Side-chain preferences of a minibinder against a beetle fatty acid-binding protein

A histidine, set on a strand just after a glutamate and close to two phenylalanines, marks the site examined here on the liver-like fatty acid-binding protein of Aethina tumida. The site also takes in a helical segment and neighbouring loops, and the binder is a helical protein of 94 residues.

The target sequence is: MVTIAGKYVHEKHTNLVEYLVATGIPEELAKKADASKPEVVIDVDGKKIQLVTTFTPEHVFTSNYVDGEEVDELSGTVKDAKSTAVIKGDVLEVSSKYNDGKVGSKVYKFTDEGFTVTLTKTGAPEATLTFKRS

The starting design is: SKEEEIEEIVKELSDETFFKKVNKIVMAFAKDPKKAKNENVIDFMFYLYVNIFSSNSDAEEAREKFINALKKKGKEKLPEEVFEAMLKVLKEED

Predicted starting complex, target first:
């Protein structure tokens, strides 16, 4: 039983550019993300789950979920995804359904050392990122 | 100035049109090999993509982030033709 909340620093990843491009991200932006070593801060307050990914102090991405409840998420210019985050023991699973019928997931597996997250989406190769607890 | 004209247009756009126009700007510059190799341009587009299109950004916050980024990063680091191209996209009819 590990604490999910905390600060994590990027260690390694695989297939991130291939995943991002397949999901519709321009290659030059995907390469920028691939070269970054972001930090992730996860906060859990009751059922509220927040993940803040900081690439630089000026490049910050925030995700907000409510455990077990579906929320709307932006993908590009519109709210076109519905996502449900669930905490099951040492696993945080985010499942997404898109307006075009595609589905995706982000499965975070936590240990005392950090987490590994596996990214999937219909038509895209799987990506994996590993973060160490800071 | 072109920066001030951009700010005025952005404040008047509907939420849907604002996000659509910003996305069009980001994609136009990120896919153009000549513009994408300018580090200041691609960094600015990465800023827009990451900070404005986060899963929970609301339109008011997103407009503030866009305007602040223009003031801080645009004036000193972006070529004049980038401001011209942004204005062209913002003024296009849908």
């Amino acid at each position: 039983m590990v604490t999910i909340a905390g600060k994590y620093v990027h260690e390694k990843h695989t297939n991130l550019v291939e995943y991002l491009v397949a999901t519709g991200i321009p290659e030059e932006l995907a390469k920028k993300a691939d070269a970054s070593k972001p930090e992730v801060v996860i906060d859990v307050d009751g059922k509220k789950i927040q993940l803040v990914t900081t690439f630089t102090p000026e490049h910050v991405f925030t995700s907000n979920y409510v455990d077990g409840e579906e929320v709307d998420e932006l993908s590009g210019t519109v709210k076109d995804a519905k996502s449900t985050a669930v905490i099951k023991g040492d696993v945080l699973e985010v499942s997404s359904k898109y307006n075009d019928g595609k589905v995706g997931s982000k499965v975070y597996k936590f240990t005392d050392e950090g987490f590994t997250v596996t990214l999937t989406k219909t038509g895209a190769p799987e990506a994996t990122l590993t973060f160490k607890r800071s | 100035s072109k920066e001030e004209e951009i700010e005025e247009i952005v404040k008047e756009l509907s939420d849907e049109t604002f996000f659509k126009k910003v996305n069009k700007i980001v994609m136009a510059f990120a896919k153009d090999p000549k513009k994408a190799k300018n580090e200041n341009v691609i960094d600015f587009m990465f800023y827009l993509y990451v900070n404005i299109f986060s899963s929970n950004s609301d339109a008011e916050e997103a407009r503030e982030k866009f305007i602040n980024a223009l003031k801080k990063k645009g004036k000193e680091k972006l070529p004049e033709e980038v401001f011209e191209a942004m204005l062209k996209v913002l003024k296009e009819e849908d």

All structures and outcomes are computed, and none is measured. At the start, the binder's fourth helix lies across the target's helical segment and strands, the loop after it reaches target Thr62 and Asn64, and the second helix meets target Pro26 and Thr77. Each variant is built on the running best and compared with it, and its mutations are carried forward only where stated. Mutated residues always belong to the binder.

(1) Lysine is put in place of Asp43, a fourth-helix residue that forms a salt bridge with target Lys32. The predicted change in binding is a decrease. The new lysine hardly reaches Lys32, and the likely cost is the exchange of an attractive charge pair for a repulsive one.

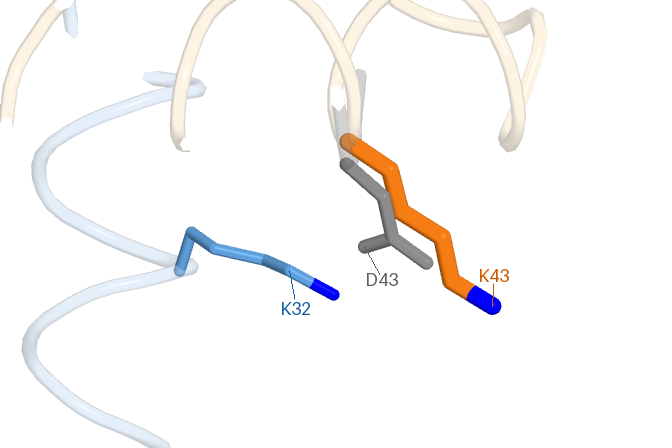
Lysine in place of Asp43 beside target Lys32, with the old side chain gray, the new one orange and the target blue. Here and below, any dashes link polar atoms that lie close in one sampled model; the text counts only contacts that most of the models share.

(2) Glutamate takes the place of Lys31, which rests on target Pro26 from the second helix. Set against the running best, the variant is computed to be about equivalent. Glutamate lies against the same proline, which suggests that this contact depends little on the charge at the tip of the side chain.

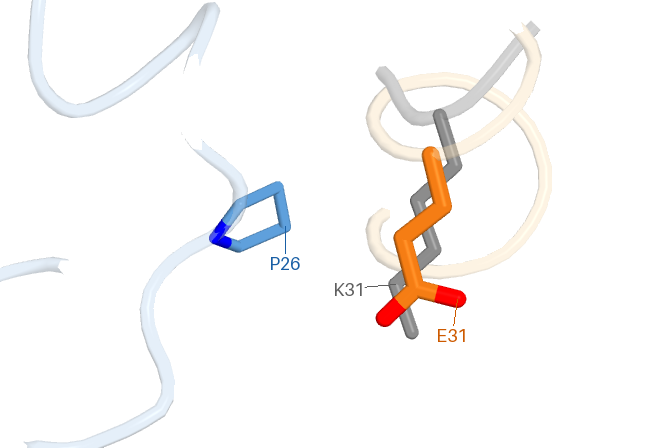
Glutamate in place of Lys31, with target Pro26.

(3) This variant has asparagine in place of Ser54, phenylalanine in place of Ser55, and glycine in place of both Asn56 and Lys77. On the target, Ser54 touches Phe61, Ser55 meets Glu73 and hydrogen-bonds to the Thr62 backbone, and Asn56 bonds to Asn64; Lys77 has no lasting partner. The model indicates impaired binding. The new Asn54 takes up a bond to the Thr62 backbone and the phenylalanine covers target Ser63, Asp72 and Glu73, but Gly56 gives up Asn64. That loss may outweigh the added packing, although the mutations are not separated here.

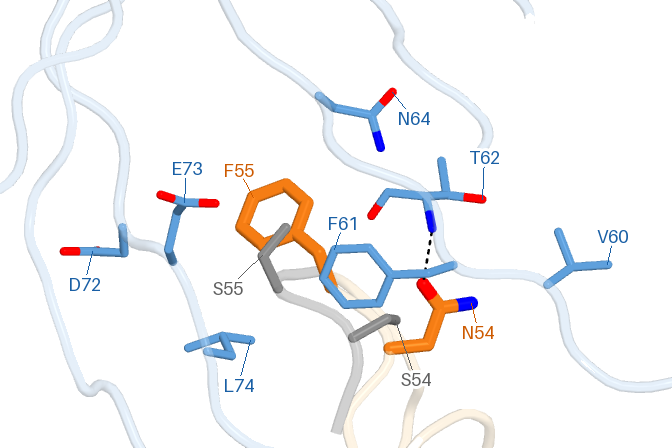
Phenylalanine in place of Ser55 and asparagine in place of Ser54, with target Phe61, Thr62, Asp72 and Glu73.

(4) Asparagine stands in place of Tyr47, a fourth-helix residue lying against target His59. With this mutation the binder may well, by prediction, bind less avidly. Asparagine still reaches His59, while binder Ile42 leaves target Leu29 and binder Lys72 gains a salt bridge to target Glu58. A small amide plausibly covers this strand less well than an aromatic ring.

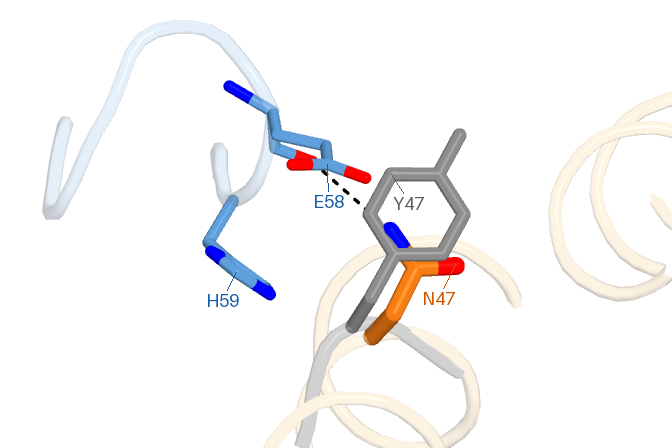
Asparagine in place of Tyr47, with target Glu58 and His59.

(5) Valine is put in place of Phe46, whose ring projects from the fourth helix among target Leu29, Lys32, Ala33, Phe55 and His59. The predicted change in binding is a large decrease. The binder can no longer be placed reliably on the target. Valine is probably too short to fill the largely nonpolar space between the target's helix and strands.

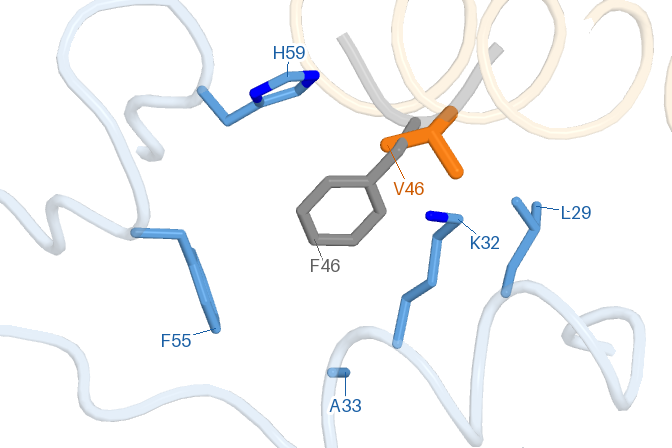
Valine in place of Phe46, with target Leu29, Lys32, Ala33, Phe55 and His59.

(6) Aspartate in place of Lys20, asparagine in place of Ile42, glutamate in place of Asp43 and isoleucine in place of Phe53 are introduced together. Lys20 has no stable contact, and the others meet target Leu29, Lys32 and Thr77, respectively. Relative to the running best, the computed result is worse. Glu43 keeps the salt bridge and Asn42 adds a hydrogen bond to Lys32, but Ile53 only grazes target Leu74 and Gly76, and binder Phe46 parts from target Phe55. Lost nonpolar packing may be responsible, though no single mutation can be blamed.

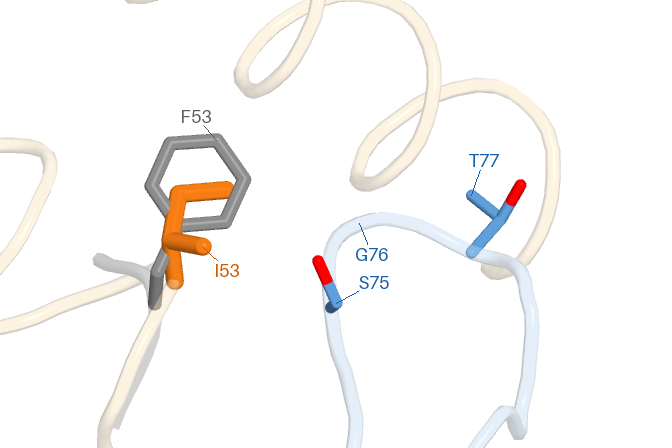
Isoleucine in place of Phe53, with target Ser75, Gly76 and Thr77.

(7) Leucine takes the place of Phe53, which leans on target Thr77 from near the end of the fourth helix. The model indicates improved binding, and the variant becomes the running best. Leucine merely brushes target Ser75, but binder Asn56 gains a backbone-to-backbone hydrogen bond with target Thr62, and binder Asp43 bonds to target His59 while nearing the like charge of Glu58. Some packing on target Glu28 and Leu29 is lost. The smaller side chain may let the binder settle toward the strands.

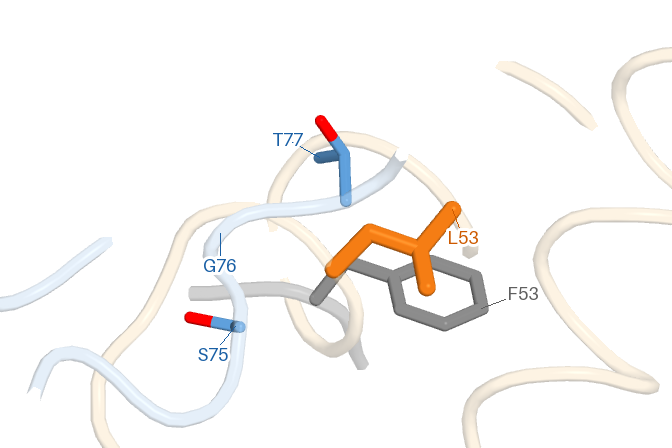
Leucine in place of Phe53, with target Ser75, Gly76 and Thr77.

(8) Leucine stands in place of Asn51, whose amide reaches from the fourth helix to hydrogen-bond with the backbone of target Glu58 and Val60. With it, the binder is expected to bind far less avidly. Leucine makes only glancing contact with target His59, the binder shifts, and its Asp43 and Phe46 both lose that histidine. Although similar in size, a leucine side chain cannot form the hydrogen bonds that appear to hold the helix in register.

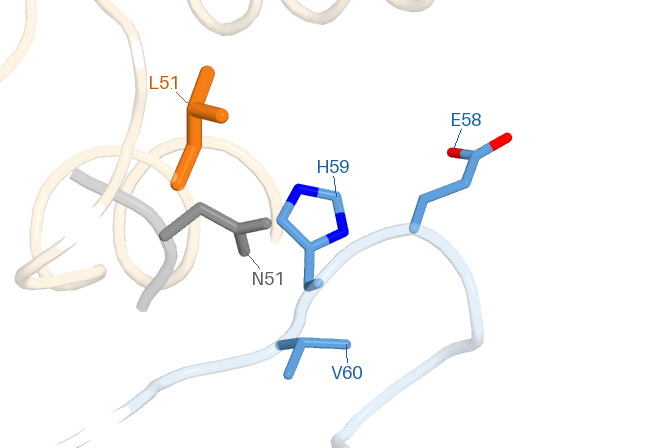
Leucine in place of Asn51, with target Glu58, His59 and Val60.

(9) Glycine alone is put in place of Asn56, the loop residue that pairs with the backbone of target Thr62 and bonds to both the backbone and side chain of target Asn64. The predicted change in binding is a decrease. The Thr62 bond, which needs no side chain, survives, but the Asn64 contacts vanish. Renewed packing on target Pro26, Glu28 and Leu29 apparently does not compensate.

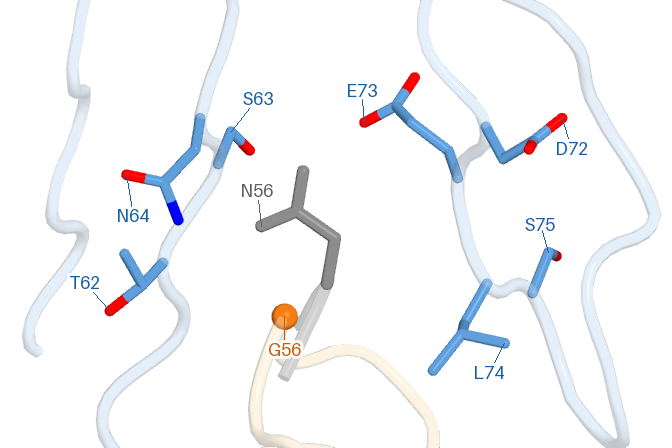
Glycine in place of Asn56, with target Thr62, Ser63, Asn64 and Glu73.

(10) Glutamine takes the place of Tyr49, a fourth-helix residue resting on target Ile25 and Leu29. Against the running best the variant is computed to be better, and the mutation is carried forward. Glutamine keeps both partners, while binder Tyr47 loses a contact with target Glu58. The ring seems dispensable, but the contacts do not explain the gain.

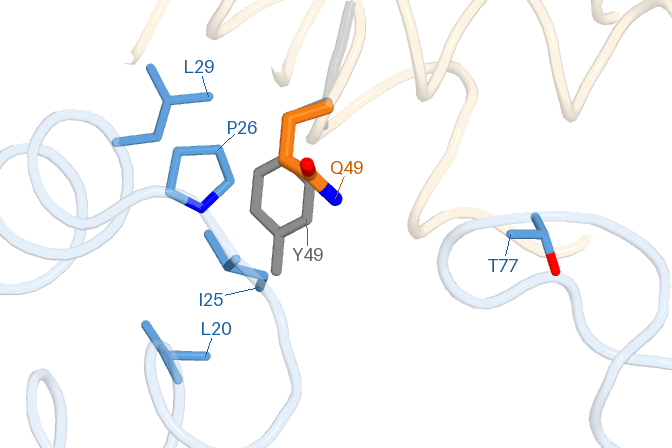
Glutamine in place of Tyr49, with target Ile25, Pro26 and Leu29.

(11) This variant combines tryptophan in place of Phe19, alanine in place of Asn51, threonine in place of Leu53 and proline in place of Ser57. Phe19 lies on target Leu74 and Val78, Asn51 bonds to the strand backbone, and the other two skim the target loop around Leu74. The model indicates greatly impaired binding. Trp19, Thr53 and Pro57 all meet Leu74, but Ala51 has no lasting contact. Loss of the Asn51 amide is a likely contributor, as in variant 8, though the other mutations may add to the cost.

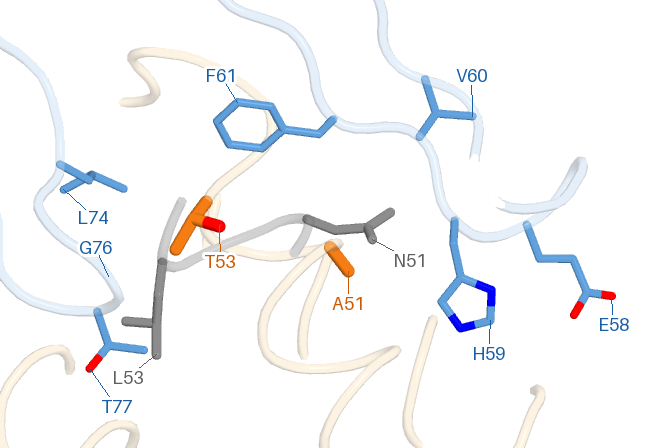
Threonine in place of Leu53 and alanine in place of Asn51, with target Glu58, Val60, Leu74 and Thr77.

(12) The second helix receives arginine in place of Glu16, tyrosine in place of Phe19 and histidine in place of Asn23, and the fifth receives methionine in place of Ala69. On the target, Glu16 touches Val78, Phe19 touches Leu74 and Val78, and Asn23 touches Gly76; Ala69 has no steady partner. With these mutations the binder may well, by prediction, bind more avidly, and all four are carried forward. Tyr19 keeps Leu74, His23 meets target Thr77 and Met69 reaches target Glu58, while Arg16 scarcely meets Val78. The new packing may help, but the gain belongs to the set.

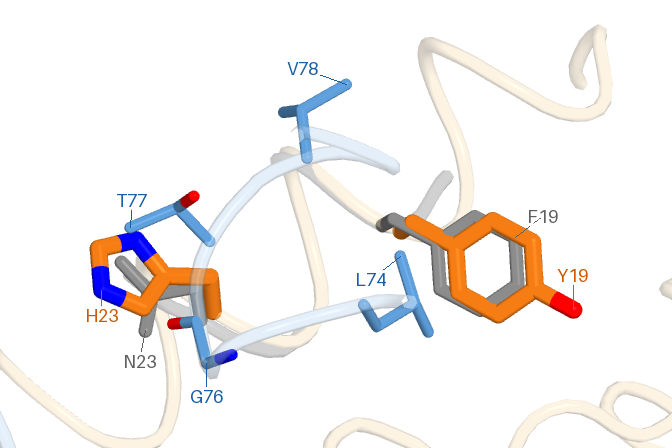
Tyrosine in place of Phe19 and histidine in place of Asn23, with target Leu74, Gly76, Thr77 and Val78.

(13) Glutamate returns in place of Arg16, with glutamine in place of His23, phenylalanine in place of Tyr47 and tyrosine in place of Met69. Arg16 grazes target Val78, His23 lies on target Thr77, and the other two touch target Glu58. The predicted change in binding is essentially none. Glu16 regains Val78 and Gln23 meets target Gly76, whereas both new rings hardly reach Glu58 and binder Lys72 loses its salt bridge there. Gains and losses may cancel, or each may matter little.

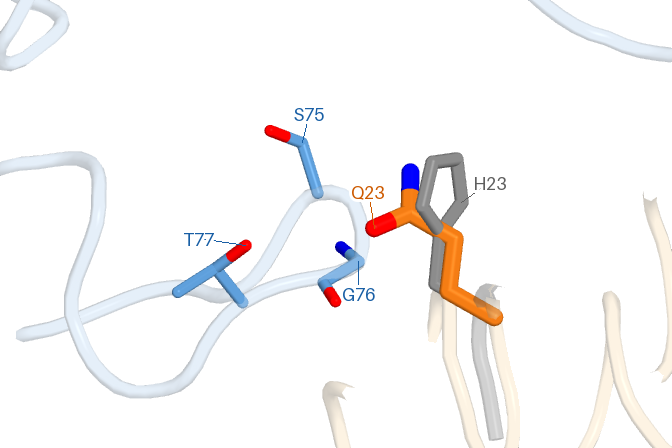
Glutamine in place of His23, with target Ser75, Gly76 and Thr77.

(14) Asparagine stands in place of Val50, which sits on the fourth helix against target Phe55, His59, Val60 and Phe61. Compared with the running best, the computed outcome is worse. Asparagine retains only Phe55, and binder Asn51 loses its packing against His59. A polar amide probably suits this largely hydrophobic patch less well than the compact valine.

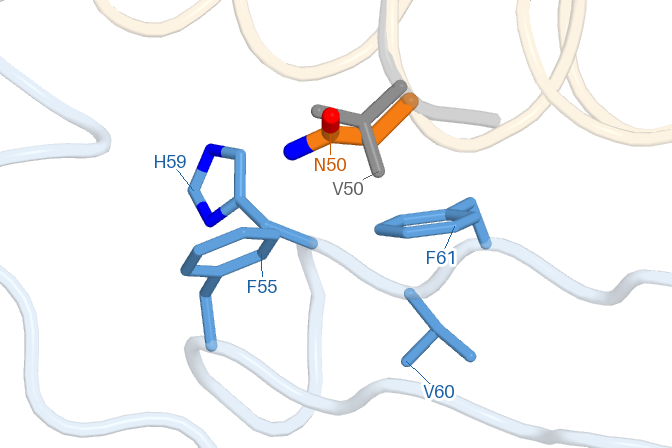
Asparagine in place of Val50, with target Phe55, His59, Val60 and Phe61.

(15) Tryptophan is put in place of Met45, a fourth-helix neighbour of target Leu29. The model indicates severely impaired binding. No dependable arrangement of the complex emerges, so the cause is uncertain, but a bulky, rigid indole may not fit where flexible methionine does.

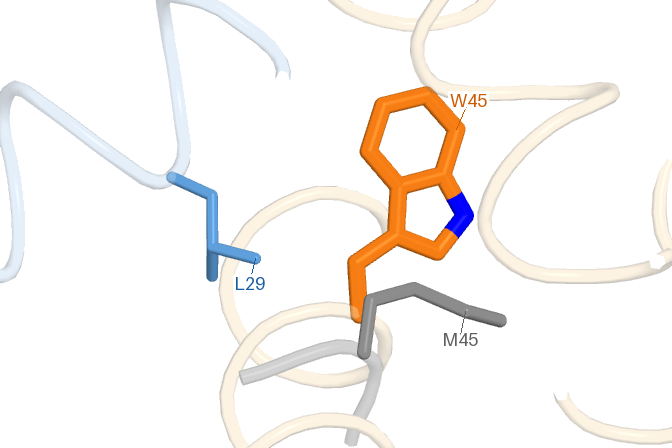
Tryptophan in place of Met45, with target Leu29.

(16) Phenylalanine takes the place of Met69, which touches target Glu58 from the fifth helix. With it, the binder is expected to bind much as before. The ring finds no stable partner, and binder Lys72 loses its salt bridge to Glu58 while binder Lys73 gains packing there. As in variant 13, the methionine contact appears dispensable.

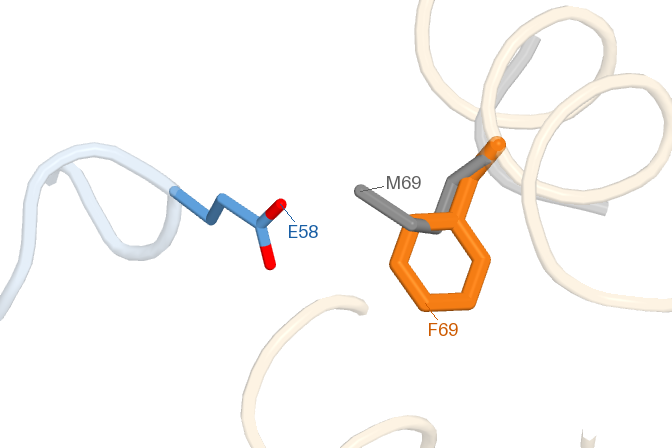
Phenylalanine in place of Met69, with target Glu58.

(17) Tyrosine stands in place of His23, the second-helix residue against target Thr77. The predicted change in binding is negligible. Tyrosine rests on the same threonine, and binder Ser55 adds packing against target Thr62. Either ring seems adequate for this loop.

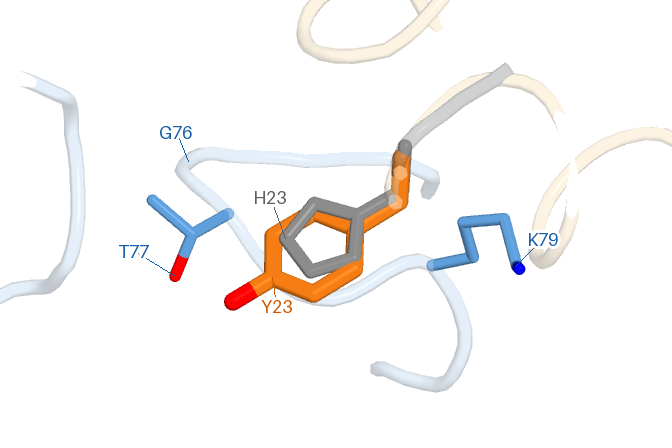
Tyrosine in place of His23, with target Gly76, Thr77 and Lys79.

(18) Asparagine is put in place of both His23 and Met27, with tyrosine in place of Met45 and phenylalanine in place of Ile52. The first three rest on target Thr77, Pro26 and Leu29, respectively, and Ile52 brushes target Leu74. Against the running best, the variant is computed to be far worse. Both asparagines make only faint contact, Phe52 makes none that lasts, and Tyr45 still meets Leu29. Thinner packing on the target loops and a ring at position 45 could each contribute, but their shares cannot be separated.

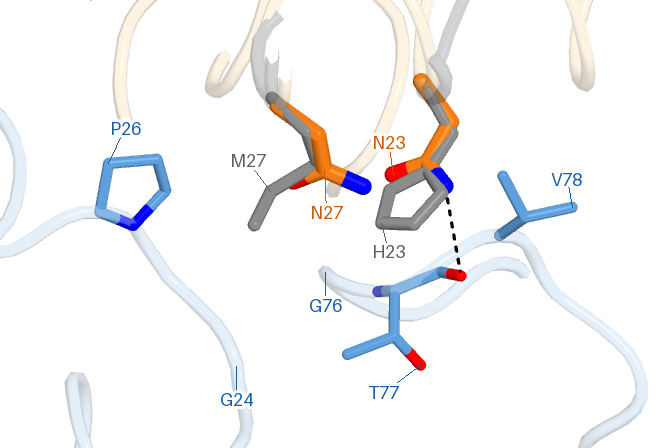
Asparagine in place of His23 and Met27, with target Gly24, Pro26, Gly76, Thr77 and Val78.

The best design overall is variant 12, which differs from the start by Arg16, Tyr19, His23, Gln49, Leu53 and Met69. It is predicted to bind far better than the starting design, and its interface is modelled with confidence.

Its sequence is: SKEEEIEEIVKELSDRTFYKKVHKIVMAFAKDPKKAKNENVIDFMFYLQVNILSSNSDAEEAREKFINMLKKKGKEKLPEEVFEAMLKVLKEED

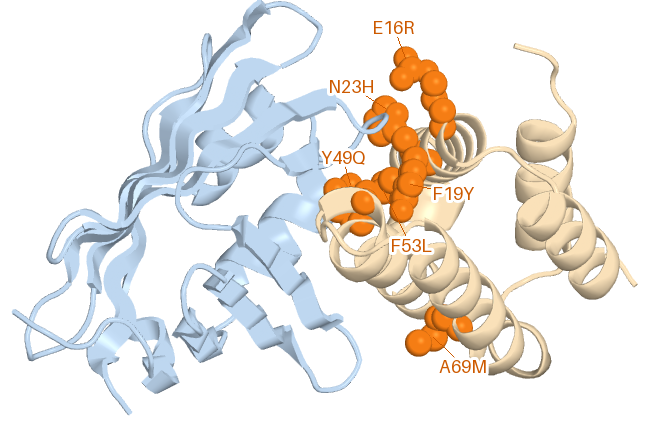
The whole final complex, with the target pale blue, the binder pale orange and the side chains that differ from the start as orange spheres.

The predictions favor an interface carried by the binder's fourth helix and the loop after it. They call for a large hydrophobic side chain such as Phe46 between the target's helix and strands, a compact nonpolar one such as Val50 against target Phe55 and Phe61, and a flexible one such as Met45 beside target Leu29. Binder Asn51 supplies hydrogen bonds to the backbone of target Glu58 and Val60, and binder Asn56 supplies them to target Asn64. An acidic residue at binder position 43 and an aromatic one at 47 also appear suitable.

Larger is not always better, since the predictions prefer leucine to phenylalanine at binder position 53 and glutamine to tyrosine at 49. Positions 23, 31 and 69 tolerate the single mutations tried. The changes to avoid in the binder are a positive charge at 43, a bulky ring at 45, a small side chain at 46, a short polar one at 47 or 50, and removal of the amide at 56 or, especially, at 51.